# A minibinder interface on a CopY family regulator

The target is a bacterial CopY family transcriptional regulator.

Target sequence: MSVKSLSHLEQLIMEIVWACGDCSVRDVVRKINLKKKLAYTTVATILSRLYQKGLVLKETHDSRLYYFPKISKVDYGKSAARSFMRQFFSSFGDSAVASFAQSIERLPKDKKKRLLKLLANPDENK

Starting binder sequence: MDFIEIRKRMSATLAALAELRRQLREEGPRDPARGRELRRQIRAAFSELAELLEALEEYFRRPN

Predicted structure:
């Protein structure tokens, strides 16, 4: 799945959905209002947008509508990193790749290992 | 650093890199000292991108 760009509010609400795992609109309203005052209808609209972007699923349990993640936070982060790399390669070409690889080599060993593993599989979502 | 700031800095660094590479192409052959300085700034921009990409991976790997 290609990375879908998230607005600031969409990101805040998506983070709440990842943290709670299974939440109603009211649950999200309660949690977001600890940080930012948003109306119920605004939160409902944003959750619907996340559903349309393919980032959350929804189900009805006991006559209540709940949202939960379709993509994990880790997998979303991998997709975001891969999208950045595709933009980078399309903008700068192969000569820039070599220079960028040198910069990656200067990272601390554990950070370099994780980043290189991420980049070796640029599109696992086929 | 939060996700929105990481994203803003990545975009800014990409824009800066594109401009630095353009200046190197246009000015570097005529002015070797300028060319060396532009190449130094380009290397710094690549280092910044590598750090930001790692920061992005780490941000999304953390629990909330």
């Amino acid at each position: 799945m290609s990375v879908k760009s998230l607005s600031h509010l969409e990101q805040l609400i998506m983070e709440i959905v990842w943290a709670c795992g299974d939440c109603s609109v009211r649950d999200v309203v309660r949690k977001i209002n600890l940080k930012k005052k948003l109306a119920y209808t605004t939160v409902a609209t944003i959750l619907s947008r996340l559903y349309q972007k393919g980032l959350v699923l929804k189900e009805t349990h006991d006559s209540r509508l709940y949202y939960f993640p379709k993509i994990s936070k880790v997998d979303y982060g991998k997709s975001a990193a891969r999208s950045f790399m595709r933009q980078f390669f399309s903008s700068f070409g192969d000569s820039a790749v070599a220079s960028f690889a040198q910069s990656i080599e200067r990272l601390p060993k554990d950070k370099k290992k994780r980043l290189l593993k991420l980049l070796a599989n640029p599109d696992e979502n086929k | 650093m939060d996700f929105i700031e990481i994203r803003k800095r990545m975009s800014a660094t990409l824009a800066a890199l594109a401009e630095l590479r353009r200046q190197l192409r246009e000015e570097g052959p005529r002015d070797p000292a300028r060319g060396r300085e532009l190449r130094r700034q380009i290397r710094a921009a690549f280092s910044e991108l590598a750090e930001l990409l790692e920061a992005l991976e780490e941000y999304f790997r953390r629990p909330n």

All structures and outcomes described here are computed predictions, not experimental measurements.

## The binder's second helix

The first step substitutes R to S at position 43, where the arginine only grazes target S103. The change is predicted to be neutral. Serine lies just within reach of target S103 and R106, so neither side chain seems to contribute much. The starting design remains the reference, the best design so far, on which each step is made.

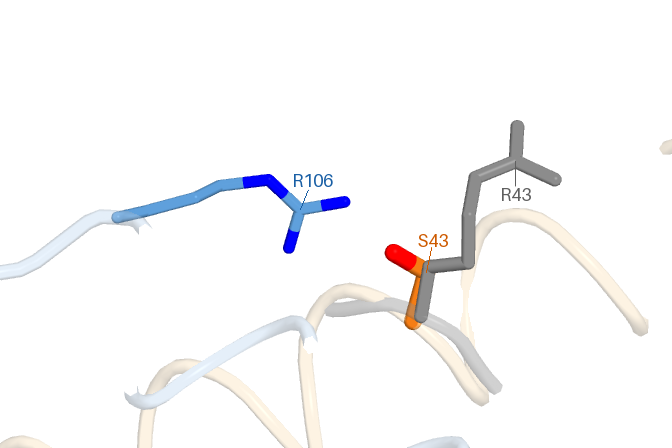
R to S at position 43, with the old side chain in gray, the new one in orange and target R106 in blue. The close-ups each come from a single predicted structure, whose polar contacts are dashed; the discussion ignores those that don't recur across predictions.

Next comes E to V at position 54, replacing a glutamate that rests against target K111. This is expected to enhance affinity, and the variant becomes the reference. Valine touches target L107, K111 and L115, while binder E51 forms a salt bridge with K111. The likely benefit is the removal of a carboxylate from a partly nonpolar patch.

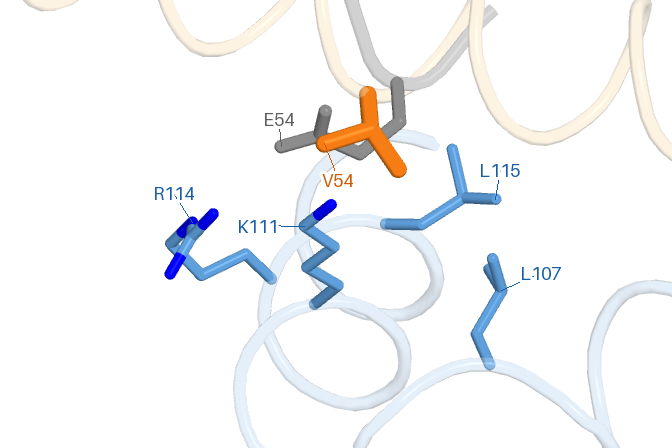
E to V at position 54, with target L107, K111, R114 and L115.

Binder F46 sits among target F88, A96, S99 and F100. With F to L at position 46, predicted binding is about the same, and phenylalanine is kept. Leucine loses A96 but reaches the others, suggesting that this hydrophobic site does not require a ring.

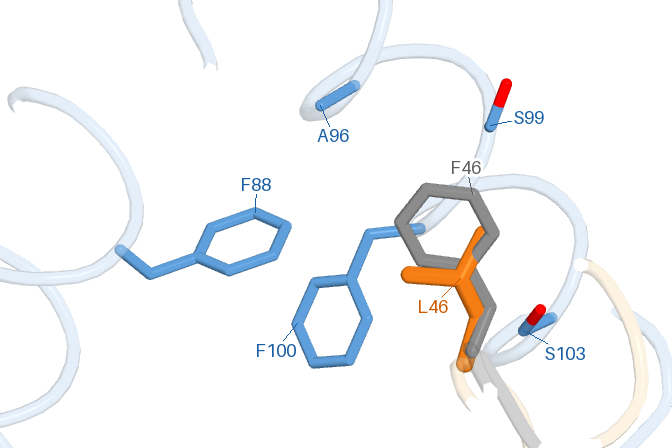
F to L at position 46, with target F88, A96, S99 and F100.

## Around target F84 and W18

On the binder's first helix, M to W at position 10 replaces a methionine lying against target F84. The modelled interaction gets much stronger, and the substitution is carried forward. Tryptophan keeps that contact and adds hydrogen bonds to the F84 backbone and to target Q87. Binder I6, R7 and L56 also close in on F84, while binder L14 and L49 lose touch with it. The indole probably suits this site because it combines a broad nonpolar face with a hydrogen bond donor.

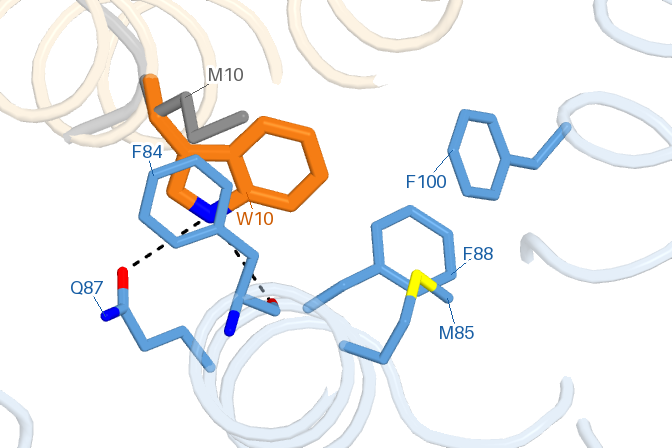
M to W at position 10, with target F84, M85, Q87 and F88.

Near the end of the second helix, binder Y59 hydrogen bonds to target E15 and leans on both E15 and K73. Y to W at position 59 is predicted to strengthen binding, so it joins V54 and W10 in the reference. Tryptophan gives up the hydrogen bond to E15 but spreads across target E15, W18, K73 and Y76, with a backbone hydrogen bond to K73. Binder F60 trades target W18 and Y76 for V74 and K78. Fuller coverage of this partly aromatic surface plausibly outweighs the lost bond.

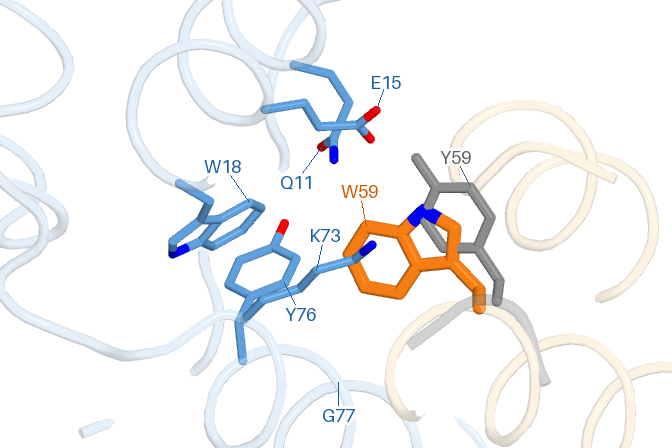
Y to W at position 59, with target E15, W18, K73 and Y76.

## The patch at target F88 and F100

The next step is F to Y at position 46, adding a hydroxyl to the ring that meets target F88, A96, S99 and F100. Affinity is expected to stay much the same, and the reference stands. Tyrosine touches the same residues, and its hydroxyl apparently finds no useful partner.

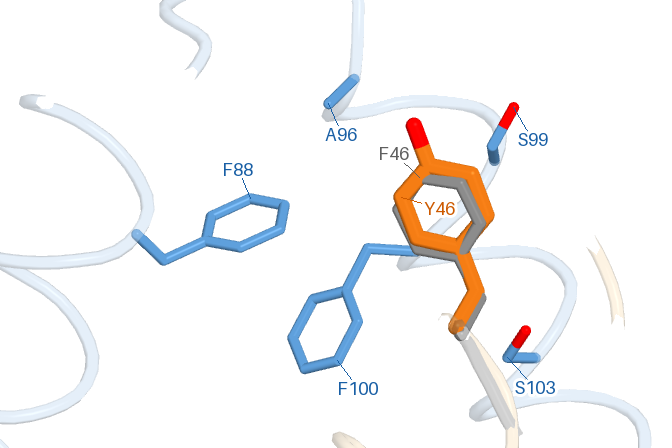
F to Y at position 46, with target F88, A96, S99 and F100.

One turn along, binder L49 contacts target F88 and F100. L to F at position 49 is predicted to be neutral and is not retained. The ring keeps both partners, while binder W10 gains target M85 and binder L53 loses target F84. The extra bulk seems to redistribute the packing without improving it.

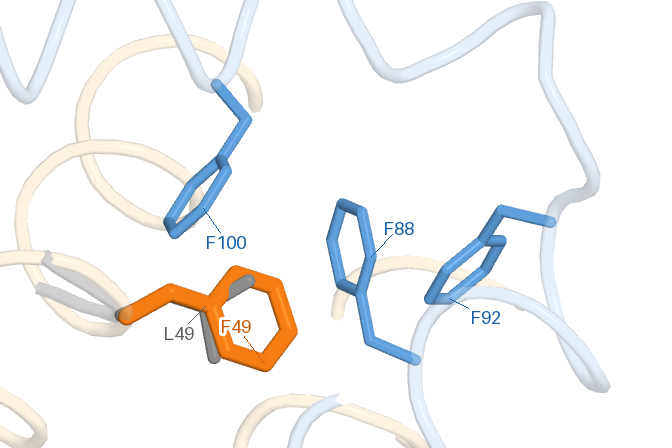
L to F at position 49, with target F88, F92 and F100.

## The binder's tail and the adjoining helix

R to M at position 62 alters a tail residue whose backbone hydrogen bonds to target K73. The modelled interaction is essentially unchanged, so arginine stays. Methionine makes the same bond, as one would anticipate for a main-chain contact.

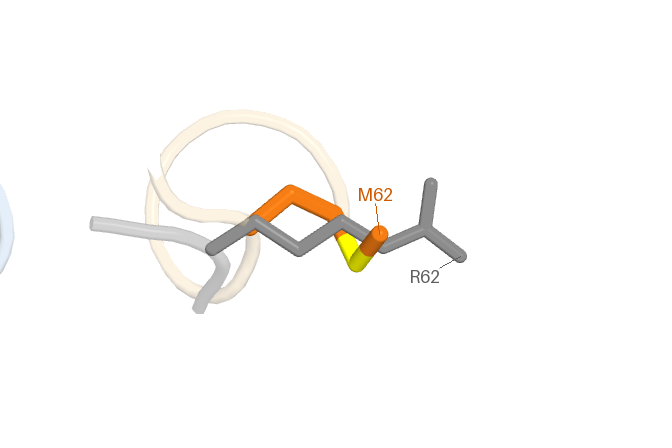
R to M at position 62, with no target residue near enough to be drawn.

The binder's terminal asparagine touches target A19. Substituting N to M at position 64 makes no real difference to predicted affinity, and the reference is unchanged. Methionine extends over target E15, W18, A19 and K73, but a chain end may be too mobile to profit from such contacts.

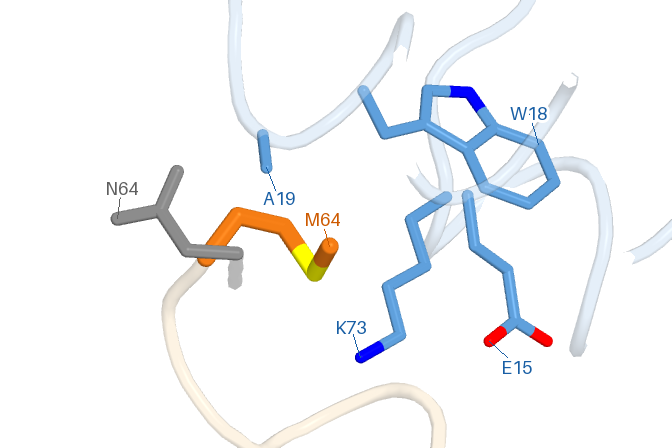
N to M at position 64, with target E15, W18, A19 and K73.

Back in the helix, L to K at position 56 replaces a leucine nestled against target A80, A81 and F84. This variant is predicted to bind far more weakly and is dropped. Lysine still reaches A80 and F84 but loses A81, and binder V54, W59 and F60 lose target L115, Y76 and K78, respectively. Burying a charge against this nonpolar surface is probably costly, and the disturbance appears to spread along the helix.

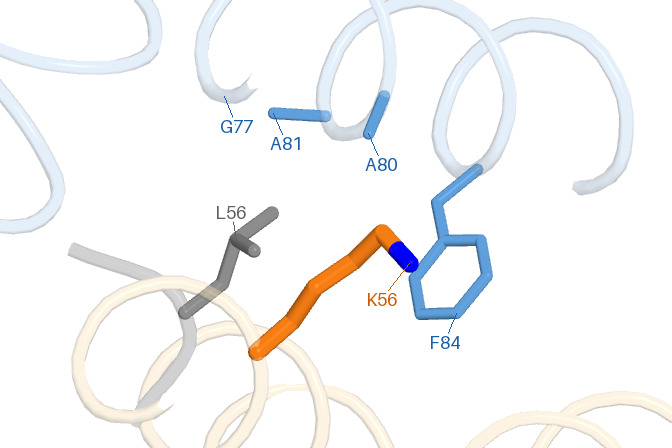
L to K at position 56, with target G77, A80, A81 and F84.

## The rim of the interface

On the first helix, binder A18 lies against target F92. A to T at position 18 is predicted to be neutral, and alanine is kept. Threonine only brushes F92, while binder L14 picks up that ring and binder N64 hydrogen bonds to the backbone of target E15. These small shifts may offset one another.

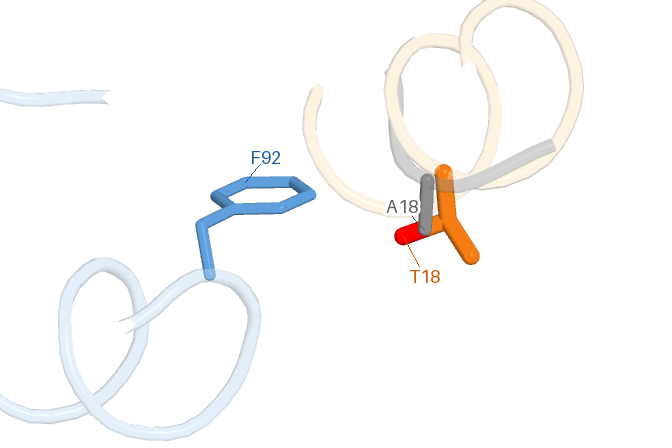
A to T at position 18, with target F92.

N to F at position 64 puts a ring in place of the asparagine beside target A19. Modelled binding holds level, and the substitution is set aside. Phenylalanine meets target W18, A19 and K73, yet as with methionine, added contact at the terminus seems to count for little.

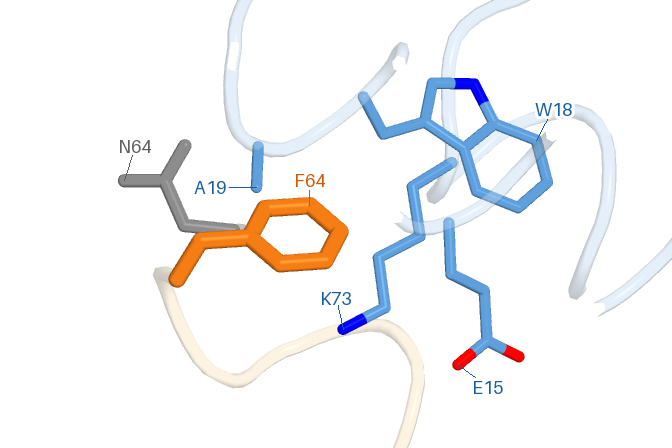
N to F at position 64, with target E15, W18, A19 and K73.

Binder E58 forms a salt bridge with target R114. E to A at position 58 is expected to leave affinity about where it is, so the reference keeps glutamate. Alanine has no lasting contact with the target. The bridge may be dispensable because it is exposed to water and binder E57 also pairs with R114.

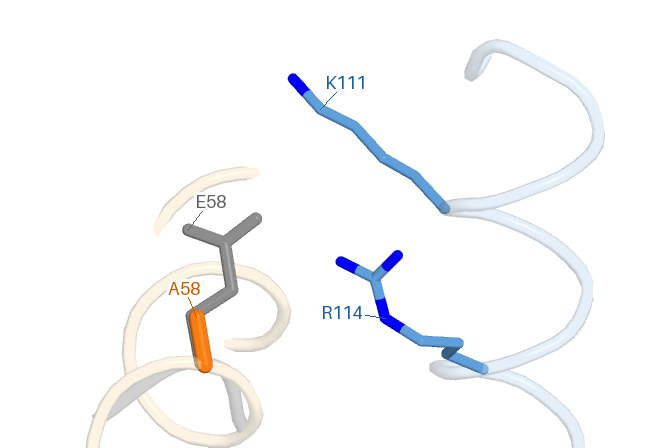
E to A at position 58, with target K111 and R114.

The following step, E to L at position 51, replaces a glutamate that touches target L107 and pairs with target K111. It is predicted to neither strengthen nor weaken binding and is not carried forward. Leucine retains L107 without the salt bridge, which suggests that this charge pair also adds little.

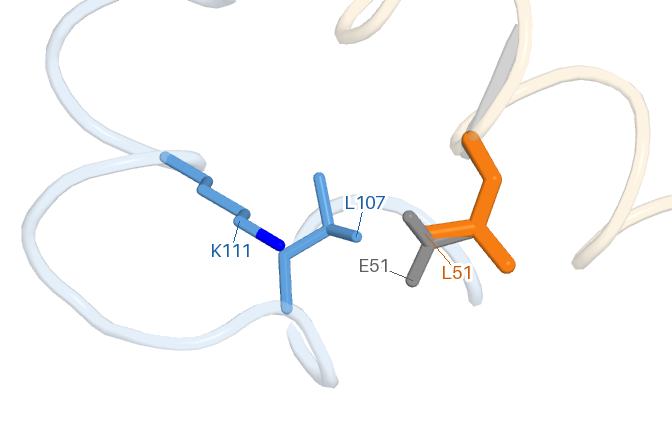
E to L at position 51, with target L107 and K111.

## Between target F84 and L115

Binder L53 is surrounded by target F84, F100, L115 and L119. L to W at position 53 is expected to reduce affinity, and leucine stays. Tryptophan keeps F100 and L115 but exchanges the others for target A81 and M85, and binder W10 loses its hydrogen bond to target Q87. The rigid indole probably crowds the pocket and unsettles the neighbouring tryptophan.

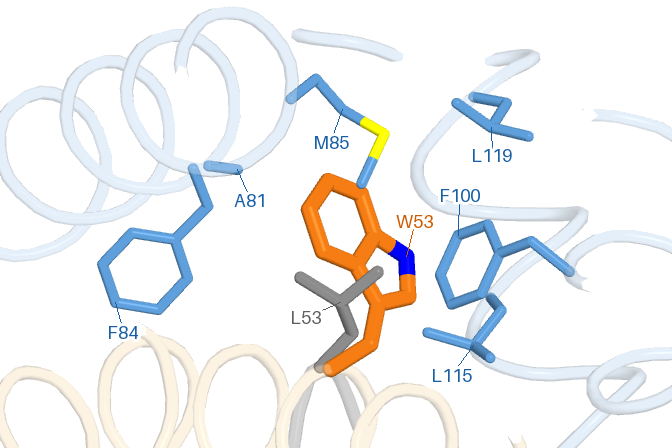
L to W at position 53, with target A81, F84, M85, F100, L115 and L119.

W to Q at position 10 replaces the residue that covers target F84 and hydrogen bonds to its backbone and to target Q87. The change is predicted to be deleterious, so tryptophan remains. Glutamine touches F84 but makes neither bond. Binder L14 and L49 take over from I6 and R7 against F84, and R7 loses its hydrogen bond to the backbone of target L6. A donor alone seems insufficient without the ring to position it and organize the nearby packing.

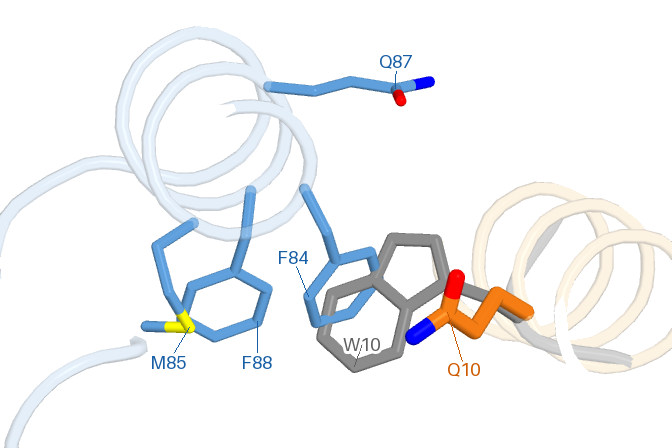
W to Q at position 10, with target F84, M85, Q87 and F88.

V to A at position 54 shortens the side chain that contacts target K111 and L115. The variant is predicted to bind about as tightly, and the reference keeps valine. Alanine touches only K111, while binder A50 gains target I104. This supports the idea that the earlier improvement here owes more to removing glutamate than to valine's own packing.

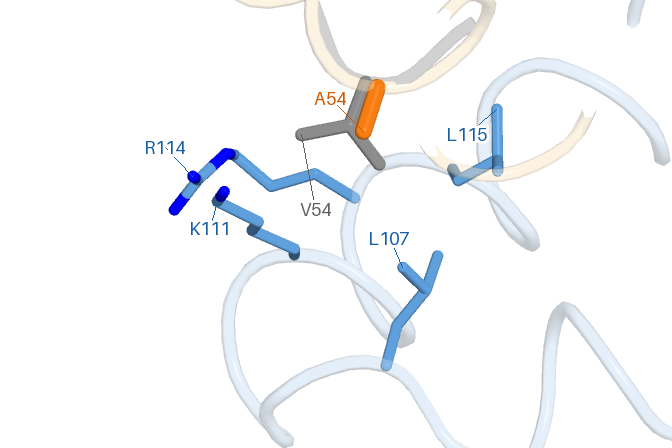
V to A at position 54, with target L107, K111, R114 and L115.

L to M at position 53 changes the leucine enclosed by target F84, F100, L115 and L119. The modelled interaction is about as strong as before, and leucine is retained. Methionine settles against target A81, F84, M85 and L115. Its flexible chain presumably adapts to the pocket more easily than tryptophan does.

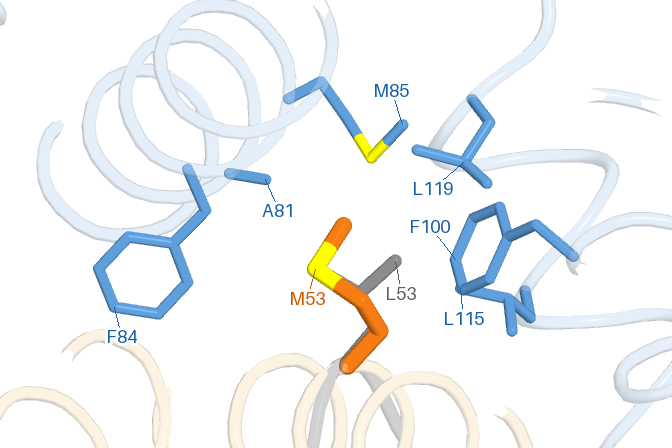
L to M at position 53, with target A81, F84, M85, F100, L115 and L119.

## The interface as a whole

The best design of the series carries M to W at position 10, E to V at position 54 and Y to W at position 59. It is predicted to bind far more tightly than the starting design, and its interface is modelled with confidence.

Final binder sequence: MDFIEIRKRWSATLAALAELRRQLREEGPRDPARGRELRRQIRAAFSELAELLVALEEWFRRPN

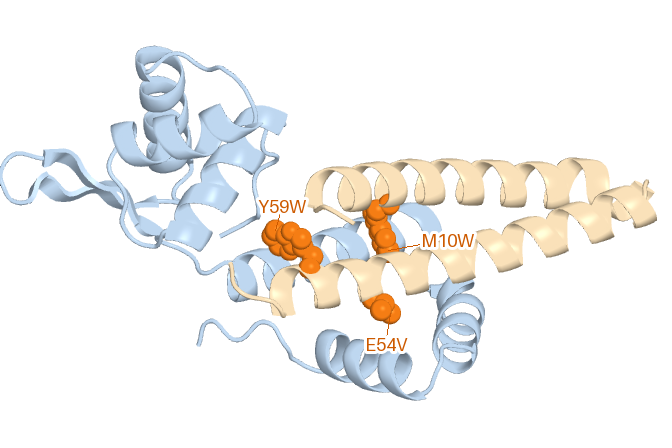
The final complex, with the target in pale blue, the binder in pale orange and the side chains that differ from the start as orange spheres.

The predictions favor a nonpolar binder face with tryptophan at position 10, against target F84 and Q87, and at position 59, against target W18 and Y76. Between them, they favor leucine at binder position 56 and a medium-sized hydrophobic residue, leucine or methionine, at 53. Position 54 is best served by something small and uncharged, such as valine or alanine. Binder positions 46 and 49 cover target F88 and F100 and accept either leucine or an aromatic ring.

The substitutions tried at binder positions 18, 43, 62 and 64 scarcely alter predicted affinity, and the salt bridges from 51 and 58 can each be given up individually. The things to avoid, by these predictions, are a lysine against the nonpolar surface facing position 56, a glutamate at 54, and a side chain as bulky as tryptophan at 53.